# An antibody Fv against a Mucilaginibacter response regulator

The target was a response regulator from Mucilaginibacter, possibly a single domain of it: MIANPLNVLLIDDDFLNNYISTKFIQRYFTNSNITSCLNGKIAIDLLADNKAKQPEFNYDYIFLDLNMPVMNGWEFLDQYTFLKIDPTVKSNLFLLTSSIHKDDVSKASKYPLIKEFITKPLYSEKIMEIFNVAQLSDSN

The starting Fv, numbered sequentially along each chain, was: VH: QVQLVQSGAEVAKPGTSVKLSCKASGYTFTRHYMQWVKQRPGQGLEWIGTIDILSDYAGYAQKFQGKATLTADKSSKTVYMHLSSLASEDSAVYYCARDDEGNLGSLEYWGQGTSVTVSS VL: DIVMTQSHLSMSTSLGDPVSITCKASQDIDKFLAWYQQKPGQSPRRLIYSASNRDIGVPDRFTGSGAGTDFTFTISSVQAEDLAVYYCQQHMNFQVTFGGGTKLEIK

All structures and outcomes here came from computational prediction, and none was confirmed by experiment.

## Round 1: heavy D52->L

With heavy D52->L, predicted binding was far weaker. The aspartate, in CDR-H2, had rested against the target's F15. Leucine would seem a natural partner for a phenyl ring, yet the variant could not be placed reliably on the target. Hydrophobicity alone was evidently not enough here, and the starting Fv remained the working design.

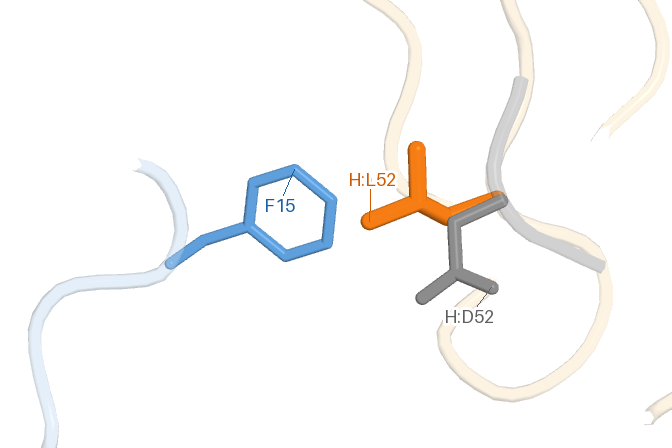
Heavy D52->L near target F15, laid onto the earlier pose, with the old side chain gray, the new one orange and target residues blue. Here and below, any dashes link polar atoms that lie close in one sampled model; only those that persist from model to model count as bonds in the text.

## Round 2: heavy Y33->T + D52->V + D99->N + G102->D

Heavy Y33->T + D52->V + D99->N + G102->D ranked far lower. Y33, in CDR-H1, had packed against target F15 and Y19, and D52 against F15, while the CDR-H3 residues D99 and G102 only grazed target Y19 and Q26, respectively. Shrinking Y33 may have left the target's aromatic pair poorly covered, but no dependable complex emerged and the mutations could not be judged separately.

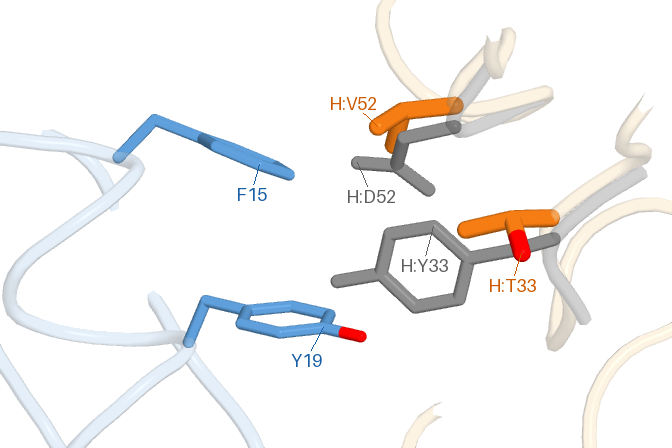
Heavy D52->V and Y33->T with target F15 and Y19, laid onto the earlier pose.

## Round 3: heavy Y33->F + D52->Y + S55->D + G102->S

The combination heavy Y33->F + D52->Y + S55->D + G102->S was also a much poorer predicted binder. It removed the hydroxyl from Y33, put a ring at 52 beside target F15, and charged position 55, where serine had brushed target F15 and L38. Position 102, near target Q26, gained a small side chain. With the binding mode unresolved, no single mutation could be blamed.

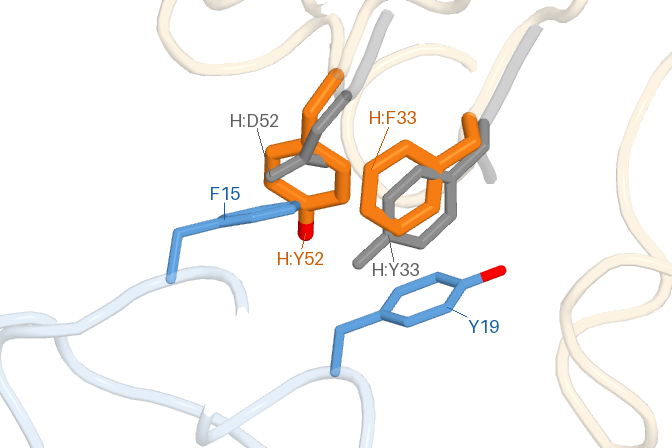
Heavy Y33->F and D52->Y with target F15 and Y19, laid onto the earlier pose.

## Round 4: heavy L104->Y

Heavy L104->Y was predicted to bind far worse. This CDR-H3 leucine had lain against Y19, T22 and K23 on a target helix, its backbone hydrogen-bonded to K23. The tyrosine variant found no convincing placement. A long, rigid ring was probably too much for a site where the main chain came so close to the target.

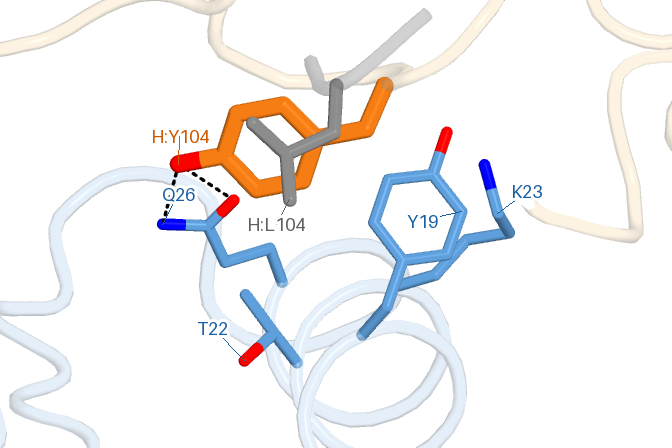
Heavy L104->Y with target Y19, T22, K23 and Q26.

## Round 5: heavy D52->Y

On its own, heavy D52->Y was predicted to bind better, and it became the working design. Whereas aspartate had contacted only target F15, tyrosine kept that contact, packed against S36 on a target strand and hydrogen-bonded to its backbone. An aromatic ring with a polar tip plausibly suited a site with a phenylalanine on one side and accessible main chain on the other.

The Fv also shifted. Heavy R31 gained a hydrogen bond to target N50, heavy S55 gained one to the backbone of target S36, and heavy L54 met target I42. Packing was lost between heavy Y57 and target L16, heavy L104 and target K23, and light F32 and target F24. The same tyrosine had been present in round 3, so its companions there had apparently overridden the benefit.

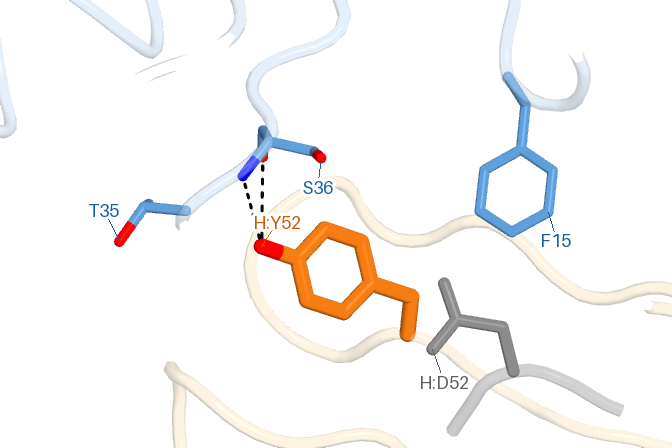
Heavy D52->Y with target F15, T35 and S36.

## Round 6: heavy Y33->D + Y52->N + L54->I + Y57->F

Predicted binding was much weaker after heavy Y33->D + Y52->N + L54->I + Y57->F, and the complex was poorly defined. The tyrosines had all packed against target F15, with Y52 also holding S36 and Y57 reaching L38, while L54 lay on target I42. Replacing the rings at 33 and 52 with short polar groups seemed a likelier cause than the conservative swaps, though this was not isolated.

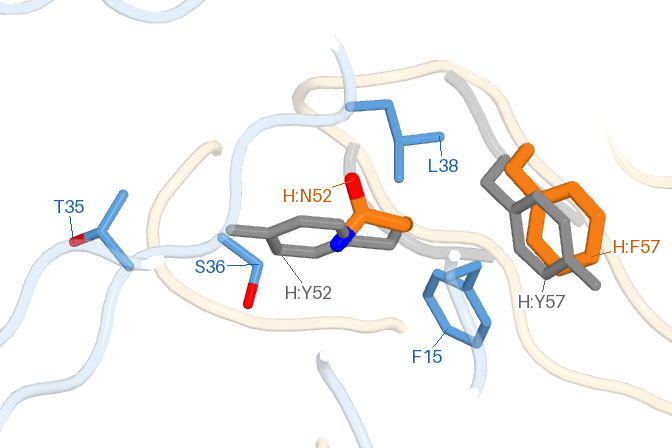
Heavy Y57->F and Y52->N with target F15, T35, S36 and L38, laid onto the earlier pose.

## Round 7: heavy Y33->I + Y57->F + L104->Q + light F94->W

Heavy Y33->I + Y57->F + L104->Q + light F94->W was far inferior by the score. Heavy Y33 and Y57 had flanked target F15, and light F94, in CDR-L3, had covered target F15, L16 and Y19. Heavy L104 had packed against target Y19 and T22. Reshaping this hydrophobic cluster while adding a polar glutamine may have spoiled the fit, but there was no trustworthy structure to show how.

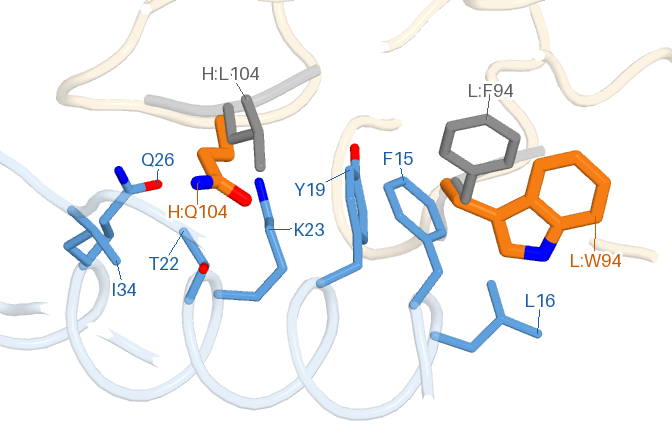
Heavy L104->Q and light F94->W with target F15, L16, Y19, T22, K23, Q26 and I34, laid onto the earlier pose.

## Round 8: heavy L54->S + Y57->W + light K31->W + F32->D

The variant with heavy L54->S + Y57->W + light K31->W + F32->D ranked lower. Heavy S54 gave up leucine's packing against target I42 and only skimmed T35, while heavy W57 kept target F15 and L38. In CDR-L1, K31 had packed against target R27 and hydrogen-bonded to its backbone, but tryptophan made no lasting contact. Light D32 replaced packing against target K23 and R27 with salt bridges to both.

Elsewhere, heavy L104 regained its packing against target K23, but the hydrogen bonds from heavy R31 to target N50 and heavy S55 to target S36 disappeared. The new charge pairs apparently did not repay the combined losses, perhaps because water competes well for surface charges.

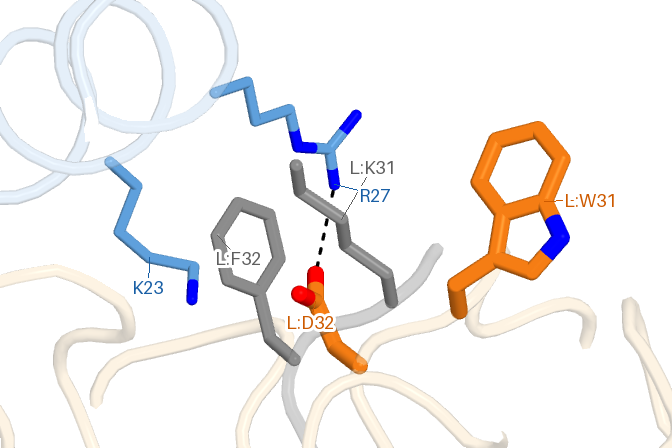
Light F32->D and K31->W with target K23 and R27.

## Round 9: heavy R31->F + G102->R + L104->I + light D30->L

Heavy R31->F + G102->R + L104->I + light D30->L was a better predicted binder, and all these mutations joined heavy Y52 in the working design. Heavy F31 exchanged a hydrogen bond to target N50 for packing against T35 and L46. Heavy R102 hydrogen-bonded to the backbone of target S32, which glycine had hardly reached. Heavy I104 retained leucine's packing against target Y19 and T22 and its backbone hydrogen bonds to K23 and Q26, and now packed against those residues too.

Light L30 gave up aspartate's packing and salt bridge with target R27 and settled against F24, and light K31 also lost R27. Broader nonpolar contact may have outweighed the polar losses, though no mutation could be credited individually.

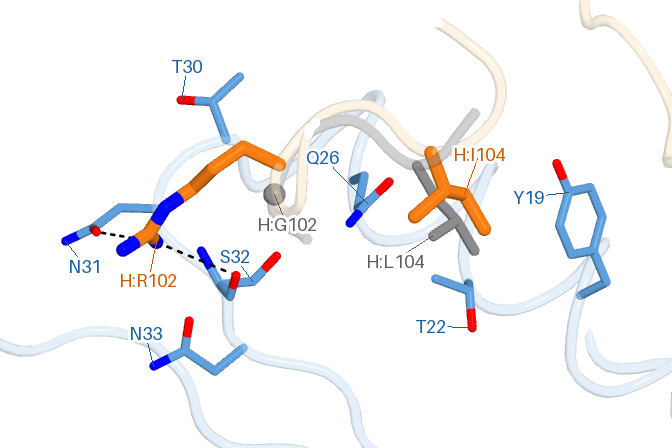
Heavy L104->I and G102->R with target Y19, T22, Q26, T30, N31, S32 and N33.

## Round 10: heavy Y57->N

Heavy Y57->N was predicted to bind worse. Asparagine still contacted target F15 and L38, and light F32 picked up target F24, but neighbouring heavy S55 lost its hydrogen bonds to the backbone of target S36 and L38. The ring at 57 had probably offered more nonpolar surface and helped seat CDR-H2 against the target.

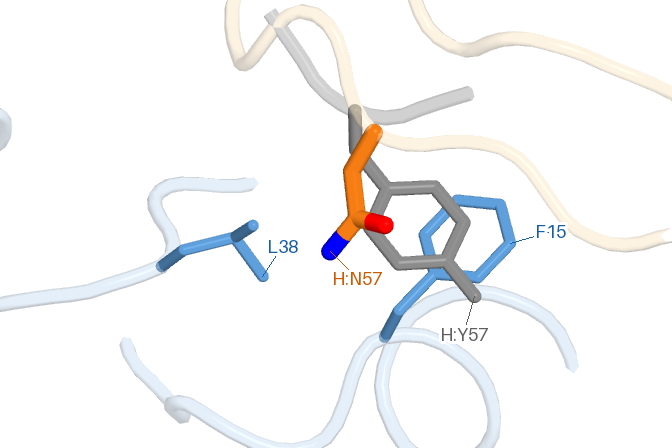
Heavy Y57->N with target F15 and L38.

## Round 11: heavy Y52->K + R102->H + N103->Y + I104->S

Heavy Y52->K + R102->H + N103->Y + I104->S ranked far below the working design. It replaced the ring between target F15 and S36, the arginine bonded to target S32, and the isoleucine on the target helix, and enlarged N103, a marginal neighbour of target Q26. Weakening CDR-H2 and CDR-H3 together could explain why no credible complex was found.

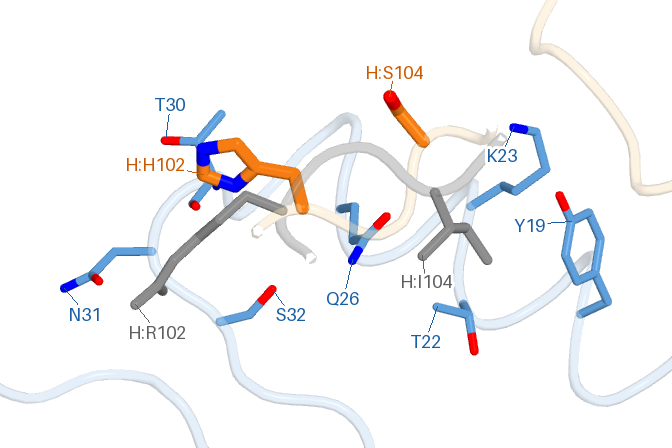
Heavy R102->H and I104->S with target Y19, T22, K23, Q26, T30, N31 and S32, laid onto the earlier pose.

## Round 12: heavy I104->P

Heavy I104->P made predicted binding far weaker and left the placement uncertain. Isoleucine had packed against target Y19, T22, K23 and Q26, with backbone hydrogen bonds to K23 and Q26. Proline lacks an amide hydrogen and restricts the main chain, so it may have disrupted both the bonding and the packing.

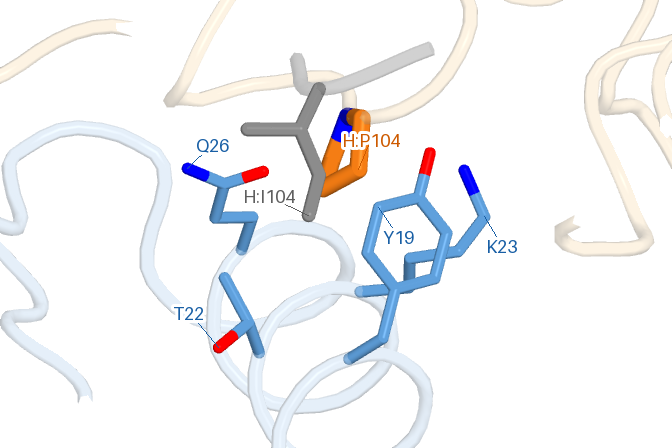
Heavy I104->P with target Y19, T22, K23 and Q26, laid onto the earlier pose.

## Round 13: heavy Y52->T

With heavy Y52->T, the Fv was far inferior by the score and had no well-defined position on the target. Threonine kept a hydroxyl, but was presumably too short to cover target F15 and reach the S36 backbone as tyrosine had. Together with round 1, this suggested that neither a hydroxyl nor a hydrophobic group alone could do tyrosine's job.

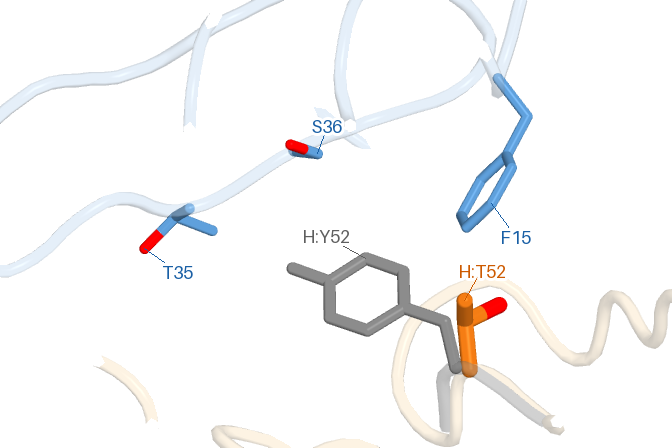
Heavy Y52->T with target F15, T35 and S36, laid onto the earlier pose.

## Round 14: heavy Y33->F + L54->K + G105->Y + light F32->Y

Heavy Y33->F + L54->K + G105->Y + light F32->Y was a far poorer predicted binder. Heavy Y33 had packed against target F15 and Y19, heavy L54 against target I42, and light F32 against target K23. Heavy G105 had only just reached target Y19. A charge facing I42 or a bulky ring replacing a CDR-H3 glycine could each have been costly, but the modelled complex was too uncertain to tell.

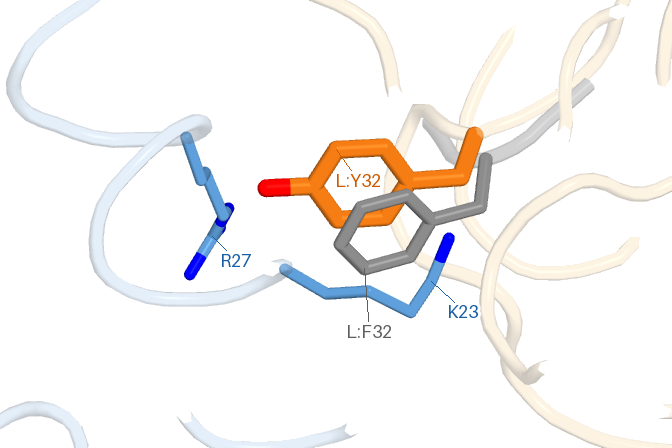
Light F32->Y with target K23 and R27, laid onto the earlier pose.

## Round 15: heavy L54->S + Y57->W + N103->Y + I104->E

Heavy L54->S + Y57->W + N103->Y + I104->E was predicted to bind much worse, with no reliable placement. The changes at 54 and 57, facing target I42, F15 and L38, had still allowed a defined complex in round 8, albeit in another background. That cast suspicion on the new ring near target Q26 and on glutamate at 104. Although target K23 lay nearby, a carboxylate would likely have been a poor substitute for isoleucine against Y19 and T22.

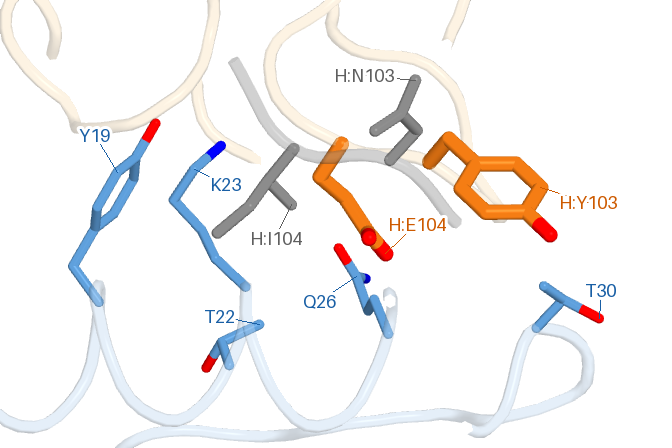
Heavy I104->E and N103->Y with target Y19, T22, K23, Q26 and T30, laid onto the earlier pose.

## The final design and what the target favors

The best design came from round 9 and carried heavy R31->F + D52->Y + G102->R + L104->I + light D30->L. It was predicted to bind far better than the starting Fv, with moderate confidence in the modelled interface.

Its sequence was: VH: QVQLVQSGAEVAKPGTSVKLSCKASGYTFTFHYMQWVKQRPGQGLEWIGTIYILSDYAGYAQKFQGKATLTADKSSKTVYMHLSSLASEDSAVYYCARDDERNIGSLEYWGQGTSVTVSS VL: DIVMTQSHLSMSTSLGDPVSITCKASQDILKFLAWYQQKPGQSPRRLIYSASNRDIGVPDRFTGSGAGTDFTFTISSVQAEDLAVYYCQQHMNFQVTFGGGTKLEIK

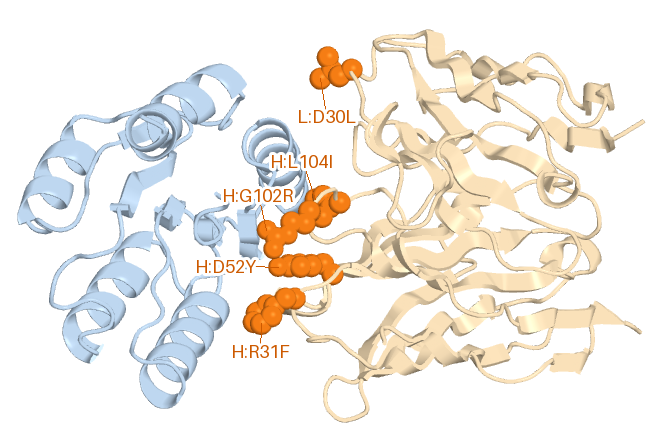
The whole final complex, with the target pale blue, the binder pale orange and side chains differing from the start as orange spheres.

The predictions favored aromatic cover around target F15 and Y19, supplied by heavy Y33, Y52 and Y57 and light F94. The clearest preference was for tyrosine at heavy 52, which also reached the target's S36 backbone. Heavy 57 did better with tyrosine than asparagine, and heavy S55 bonded to the target backbone at S36 and L38. Every variant altering heavy Y33 ranked far lower, though always with other mutations present.

Along the target helix from Y19 to Q26, the predictions favored a branched aliphatic residue at heavy 104, isoleucine or leucine, with its backbone free to hydrogen-bond. Light F32 and H91 also held target K23, and heavy E101 bonded to target Q26 through its backbone. At the edges, the best design placed nonpolar side chains at heavy 31, heavy 54 and light 30, against target L46, I42 and F24, respectively, and an arginine at heavy 102 toward target S32. None of these edge choices was tested alone.

The predictions argued against leucine or threonine at heavy 52, asparagine at heavy 57, and tyrosine or proline at heavy 104. Polar residues at heavy 104 and an acidic light 32 pairing with target K23 and R27 also ranked lower, but only within combinations, so those cautions were less certain.